Residue changes in a 65-residue minibinder against the phosphatase NudJ

The binder covers a mixed surface on NudJ from Sporomusa, a phosphatase whose sequence here may be one domain of the protein. Part of that surface is strand: acidic E8, small A59, aromatic Y79 and polar Q81. Beside it lie the helix residues F127, Q128 and Q129 and a loop running through G130, V132, Y133 and P134, with P136 just beyond. The patch is therefore largely nonpolar and rich in proline, with a few polar groups along the strands.

Target sequence: MHVSTLIERNGKILFVQEKKPQAYGQYNLPGGHLELGEDIIAGAKREVQEEVGFAVEPAGFLGVFEGASDNHYINFVFYAQAKAGDTPRPQADEILDCHWLAVADIEAMADAEFRNARRIRLIVREFQQGRVYPLPVLHRI

The starting binder places two helices on this surface. In helix 2, I35 packed against P134 and P136, S38 against P136, and L39 against P134. In the loop that follows, S51 hydrogen-bonded to Q81. In helix 3, P53 lay against E8 and F127, L54 against Y79 and Q81, and I57 against G130 and V132, while N61 packed on P134 and bonded to the backbone of V132.

Starting binder sequence: SEPEAGYTEAEKAEIRELIAKIEALLAKADPDNEIVKSLRKMYKEGRDGKSIPLLRIVLNNLRAL

The two are predicted to dock like this:
Amino acid sequence: MHVSTLIERNGKILFVQEKKPQAYGQYNLPGGHLELGEDIIAGAKREVQEEVGFAVEPAGFLGVFEGASDNHYINFVFYAQAKAGDTPRPQADEILDCHWLAVADIEAMADAEFRNARRIRLIVREFQQGRVYPLPVLHRI
Amino acid sequence: SEPEAGYTEAEKAEIRELIAKIEALLAKADPDNEIVKSLRKMYKEGRDGKSIPLLRIVLNNLRAL
Repeated sequence: MHVSTLIERNGKILFVQEKKPQAYGQYNLPGGHLELGEDIIAGAKREVQEEVGFAVEPAGFLGVFEGASDNHYINFVFYAQAKAGDTPRPQADEILDCHWLAVADIEAMADAEFRNARRIRLIVREFQQGRVYPLPVLHRI
Repeated sequence: SEPEAGYTEAEKAEIRELIAKIEALLAKADPDNEIVKSLRKMYKEGRDGKSIPLLRIVLNNLRAL
């Protein structure tokens, strides 16, 4: 299971470029695998801190994005605002660079530039439509 | 970053309109409802940050109640 965060500042969305050989230079949202015993909000916050070097507080939940055709990919996606002083610092081992992209920039990019273009475009579309939900829809047992 | 340096007069007017609509709906909402409490927190964040996207999200959720 994976967690990702759409981090927004003034309508722009923060992307990371992947350093992994199979996805080298491809754009993705900050995120990664859940760790054992880690809840999905904690996982999302940890991945942001690790990959881009600043902390966010998730303000809402975009939803669950599922791909069942390959390795059964499940992605919990959060929404957060970056603060004015938040400057991305790429984690050198895994991240090539960080970029603030406007929606128009994302729409102009080729699908091959994204780690999973269908997922990313759907997430961005849900964000544009304001389909972000209050965190209490998520229940921790 | 300079979040407010980029806002047009139209965008500033939209922020004021969003705030007015949200305030009206919150005045009628059940303050003990957990979704309403969460939306108030989101609203404060959106208002303090002058975030049009977050204010629209709050309004959408208030209208869905």

Structures and outcomes alike are computed: each comparison reflects how a structure prediction model scored the variant's interface, and nothing was measured. Each design below was compared with the parent, the best design up to that point.

The first design combined E2→A + I57→L. E2, in the N-terminal loop, had no lasting contact with the target, whereas I57 sat in helix 3 against G130 and V132. The pair ranked far lower than the parent, which was kept. The model could not place the variant reliably, so no new contacts can be read. Isoleucine and leucine are alike in size and polarity, and the contacts do not explain so large a predicted loss.

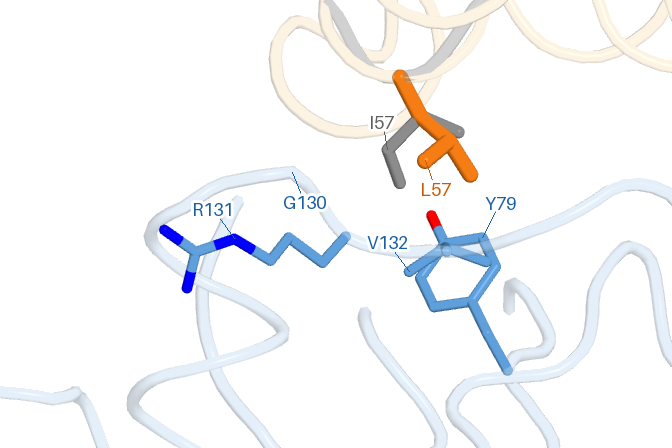
Close-up of I57→L laid onto the parent's pose, with the old side chain gray, the new one orange and target residues Y79, G130, R131 and V132 blue. The close-ups each come from a single predicted structure, whose polar contacts are dashed; only those that persist from model to model count as bonds in the text.

Next came M42→Y + S51→Q. M42, in helix 2, made only marginal contact with A59 and P134; S51 held its hydrogen bond to Q81. This design came out far behind in the prediction, and the parent was retained. Its placement was again unreliable. One possible reason is size, since both new side chains are bulkier than the ones they replaced, but the two effects cannot be separated.

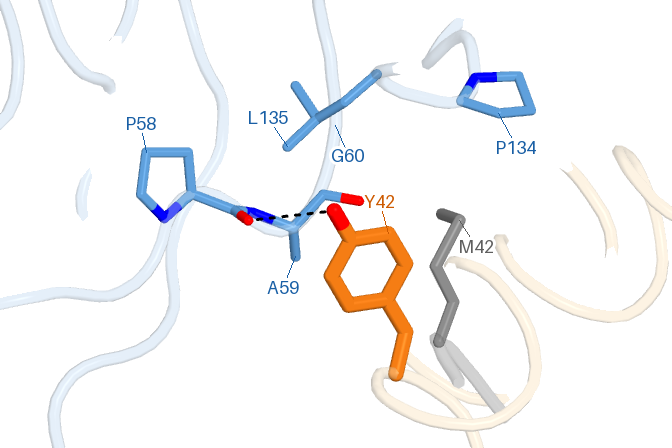
Close-up of M42→Y, with target residues P58, A59, G60, P134 and L135.

The mutations G46→V + P53→K followed. G46, near the end of helix 2, only grazed Q81, and P53, in helix 3, packed against E8 and F127. Together they were computed to be unfavorable, and the parent stood. No dependable pose emerged. Lysine's positive charge might have been expected to suit acidic E8, so the old contacts leave the loss unexplained.

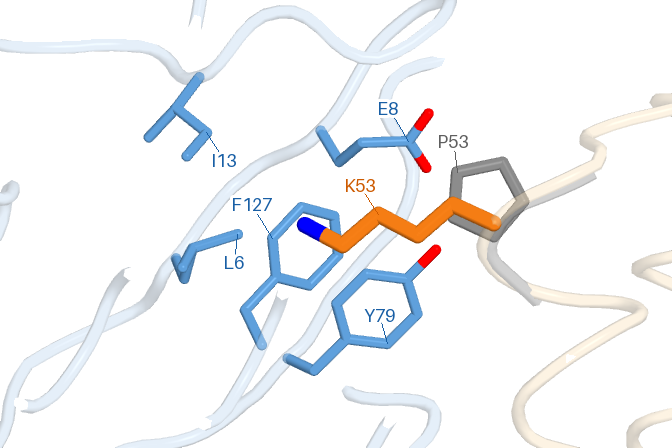
Close-up of P53→K laid onto the parent's pose, with target residues L6, E8, I13, Y79 and F127.

S1→F + N60→D paired a terminal residue that had no stable target contact with a helix 3 asparagine at the fringe of Q129 and G130. The design ranked lower, so the parent did not change. The model had little confidence in where the variant sat. The aspartate brings a negative charge that asparagine lacks, which may have hurt, though S1→F could also have contributed.

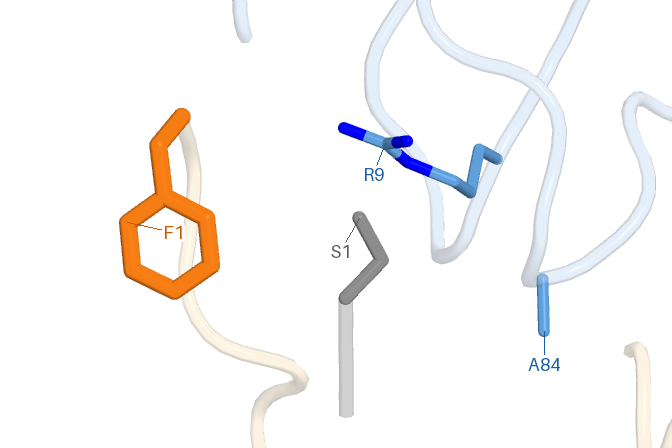
Close-up of S1→F laid onto the parent's pose, with target residues R9 and A84.

E2→Q was then tested alone, at the loop position that touched nothing on the target. It ranked level with the parent and was not carried forward. Q2 also made no steady contact, which fits a position that lies away from the interface.

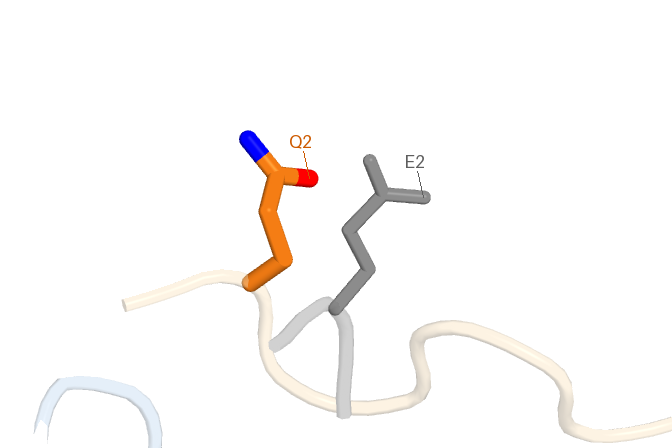
Close-up of E2→Q with the old binder laid onto the new pose; no target residue is close enough to be drawn.

E34→R + S38→N changed two helix 2 residues near P136: E34 brushed against it, and S38 packed on it. The prediction showed essentially no change, and the parent was kept. R34 now packed on P136 and hydrogen-bonded to its backbone, N38 kept the packing, and the unchanged N60 gained bonds to the backbones of Q129 and G130. These extra contacts brought no predicted gain, and nothing in the modelled interface shows why.

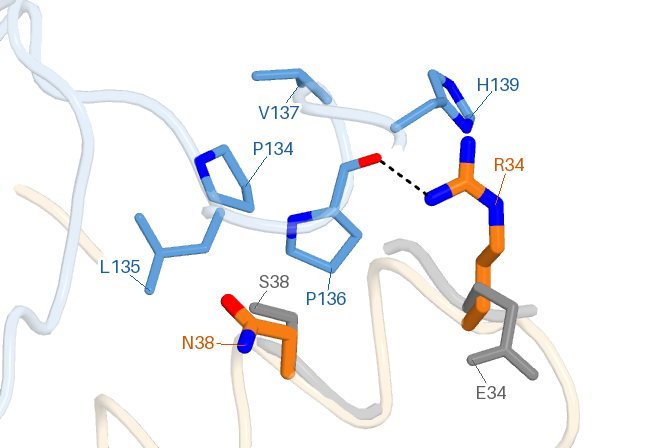
Close-up of S38→N and E34→R, with target residues P134, L135, P136, V137 and H139.

In P3→Y + S51→L, P3 had no settled contact with the target, while S51 was bonded to Q81. The design came out behind in the prediction, leaving the parent in place. Its pose was not trustworthy. Leucine cannot form the side-chain hydrogen bond that serine made, a likely part of the loss, although P3→Y was changed at the same time.

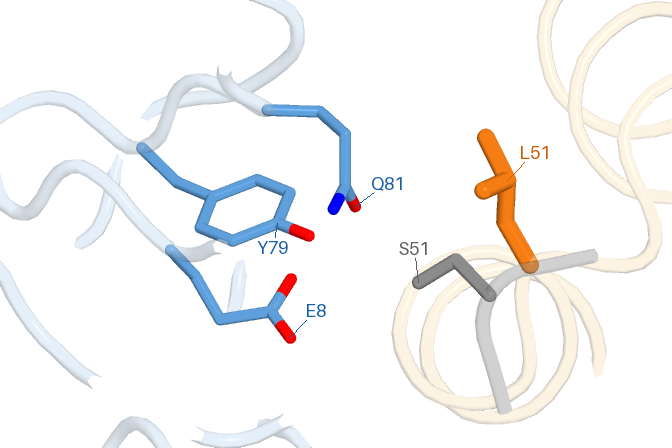
Close-up of S51→L, with target residues E8, Y79 and Q81.

S38→D, made alone, replaced the serine that packed on P136. It was expected to hurt binding, and the parent was retained. The model no longer settled on a reliable placement. A negative charge facing a nonpolar proline is a plausible cause, since uncharged asparagine had been tolerated here alongside E34→R.

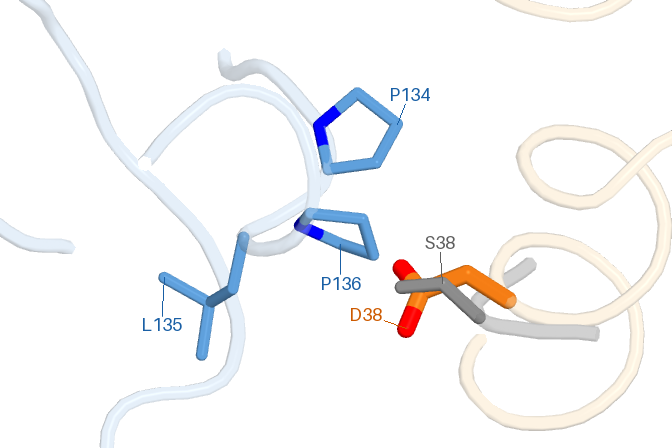
Close-up of S38→D, with target residues P134, L135 and P136.

L54→Y, also a single mutation, acted in the middle of the helix 3 contact, where L54 packed on Y79 and Q81. It ranked higher than the parent and became the new parent. Y54 kept both contacts and added A59. N60 gained hydrogen bonds to the backbones of Q129 and G130, while P53 lost its contact with E8. The larger aromatic ring probably covers more of this surface.

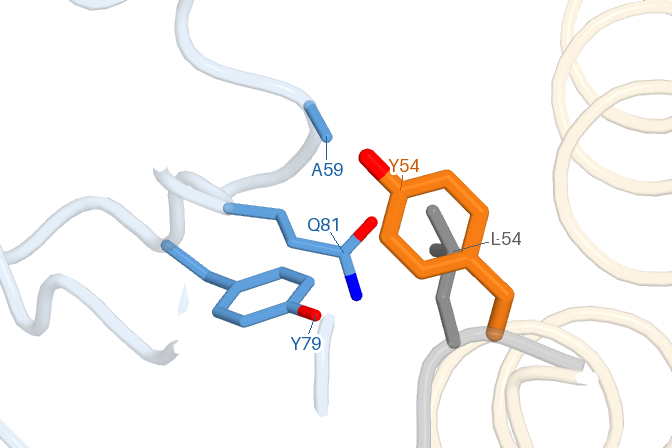
Close-up of L54→Y, with target residues A59, Y79 and Q81.

S51→Y + Y54→L put leucine back at position 54 and a tyrosine in the neighboring loop. In this parent S51 was only marginally in contact with Q81, while Y54 packed on A59, Y79 and Q81. The result was a large predicted loss, and the parent was kept. No confident arrangement was found. Losing the ring at 54 probably cost something, but leucine had been workable there before, so S51→Y, or the combination, may account for much of the drop.

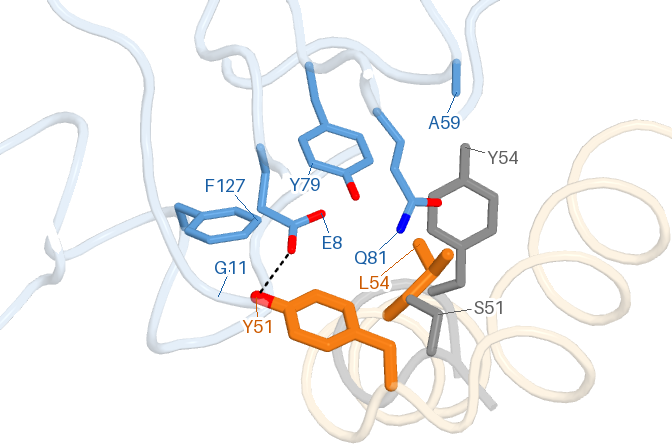
Close-up of Y54→L and S51→Y, with target residues E8, G11, A59, Y79, Q81 and F127.

S38→T + R56→Q joined the P136 contact in helix 2 to a helix 3 arginine that lightly touched Q128. The design was computed to be unfavorable, and the parent remained. T38 still packed on P136, but Q56 had no steady contact and L39 no longer packed on P134. The lost nonpolar contact at L39 may matter most; which mutation caused it is unclear.

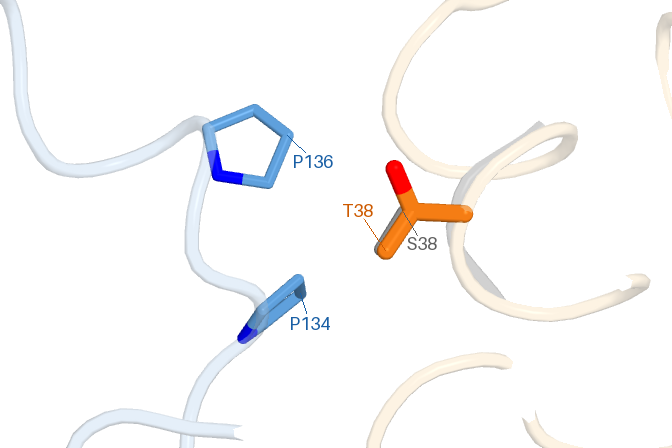
Close-up of S38→T, with target residues P134 and P136.

P53→N + I57→A altered two helix 3 residues: P53 packed on F127, and I57 on Y79, G130 and V132. The pair came out ahead in the prediction and became the new parent. The binder shifted on the target. N53 packed on F127 and Q128, and A57 kept G130 and V132 but not Y79. M42 now packed on P134, the backbone of E45 bonded to Q81, and S51 bonded to E8, while Y54 gave up its packing on Q81. The smaller alanine may have made room for this shift, but the share of each mutation is unknown.

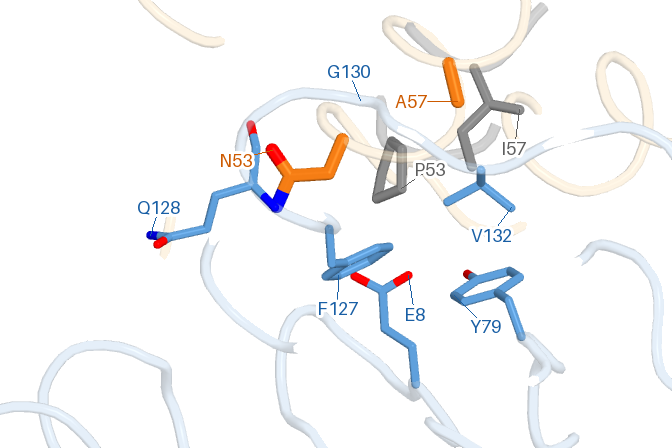
Close-up of I57→A and P53→N, with target residues E8, Y79, F127, Q128, G130 and V132.

L39→V + M42→R changed two nonpolar helix 2 residues, L39 packing on P134 and M42 on V132 and P134. The design ranked lower, and the parent stood. V39 lost its steady contact. R42 hydrogen-bonded to the side chain and backbone of Q81 and lay against K83. The pose moved again: S51 bonded to Y79, N53 to E8, and the backbone of G49 to Q81, but I35 lost P134, S38 lost P136, and E45 lost its backbone bond. The new polar bonds apparently did not repay the nonpolar packing lost around the prolines.

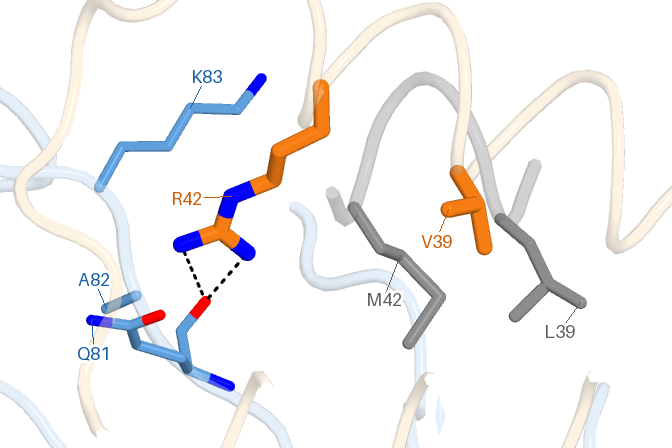
Close-up of M42→R and L39→V with the old binder laid onto the new pose, with target residues Q81, A82 and K83.

I35→F + R56→K followed. I35 packed on P134 from helix 2, and R56 hydrogen-bonded to the backbone of Q128 from helix 3. The pair was computed to be favorable and became the new parent. F35 reached P134, P136 and V137, whereas K56 only skimmed Q128 and G130, and Y54 lost a bond to the backbone of A59. The broader aromatic contact at 35 is the likelier source of the gain, though the pair was not separated.

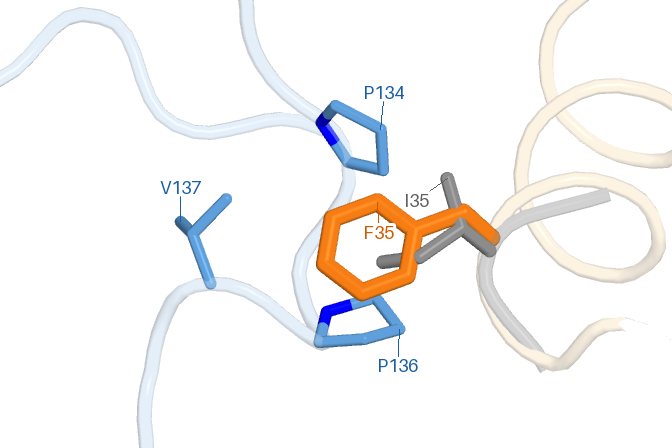
Close-up of I35→F, with target residues P134, P136 and V137.

F35→M + E45→V revisited that position. F35 packed on P134, P136 and V137, and E45 bonded to Q81 through its backbone. The design ranked higher and replaced the parent. M35 kept only P134. V45 retained the backbone bond and also packed on Q81, while Y54 regained its bond to the backbone of A59 and its packing there; M42 lost V132. With contacts both gained and lost, the source of the predicted gain is uncertain, but the nonpolar valine may have helped by packing where the charged glutamate had not.

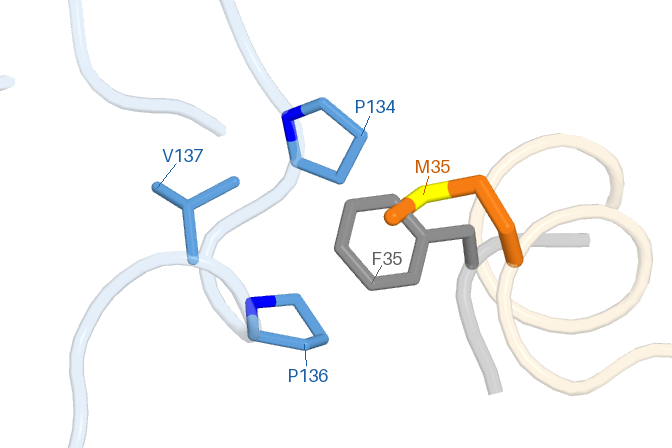
Close-up of F35→M, with target residues P134, P136 and V137.

S51→R + N53→Y changed the loop serine bonded to E8 and the helix 3 asparagine packed on F127 and Q128. The design fell far behind in the prediction, and the parent was kept. The variant could not be placed with confidence. Arginine's charge should suit E8, so charge does not explain the loss; two much larger side chains so close together may simply not fit.

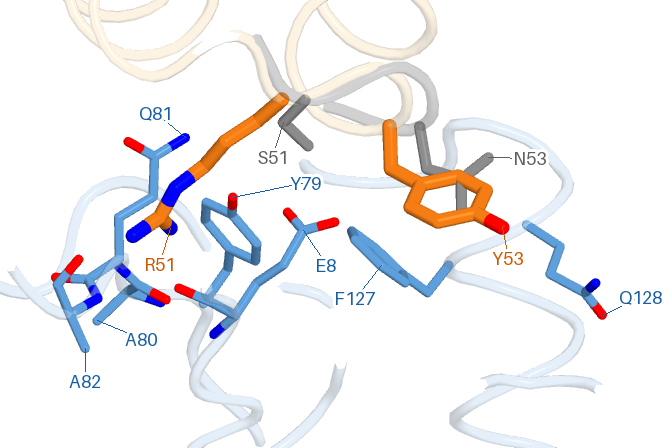
Close-up of S51→R and N53→Y laid onto the parent's pose, with target residues E8, Y79, A80, Q81, A82, F127 and Q128.

The best design overall was therefore the one carrying F35→M + E45→V. It differs from the starting binder by I35→M, E45→V, P53→N, L54→Y, R56→K and I57→A, and it ranked far higher than that binder, with a confidently predicted interface.

Best binder sequence: SEPEAGYTEAEKAEIRELIAKIEALLAKADPDNEMVKSLRKMYKVGRDGKSINYLKAVLNNLRAL

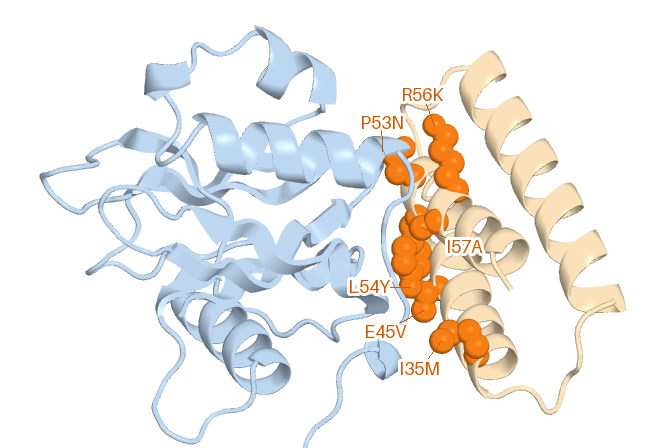
The whole final complex, with the target pale blue, the binder pale orange and the side chains that differ from the start shown as orange spheres.

The predictions favor a binder that meets the P134 and P136 stretch with an uncharged, mostly nonpolar helix 2. M35, L39 and M42 pack on P134, and M42 also reaches Y133. Position 35 accepted isoleucine, phenylalanine and methionine, the last two in designs with a predicted gain. Position 38 favors a small, uncharged side chain: serine remained, asparagine was neutral alongside another change, threonine appeared only in a pair that ranked lower, and aspartate alone was unfavorable. V45 adds packing on Q81 while its backbone holds a hydrogen bond there.

In helix 3, Y54 is the best-supported choice, because it was favorable by itself; it now packs on A59, Y79 and V132 and bonds to the backbone of A59. A57 fits against G130 and V132, and N53 against F127 and Q128, but their benefit was seen only together. N60 bonds to the backbones of Q129 and G130, and N61 to that of V132 while packing on P134. N61 was never varied, and N60→D was unfavorable only as part of a pair.

The clearest warning concerns S51, which bonds to E8 in the best design. Glutamine, leucine, tyrosine and arginine all appeared there in designs with predicted losses, each time beside another mutation, so keeping a small polar residue is the cautious reading. The predictions also advise against a negative charge next to P136 and, less certainly, against giving up nonpolar contacts with P134 for polar ones. Changes at E2, away from the target, offer little: E2→Q alone made no difference.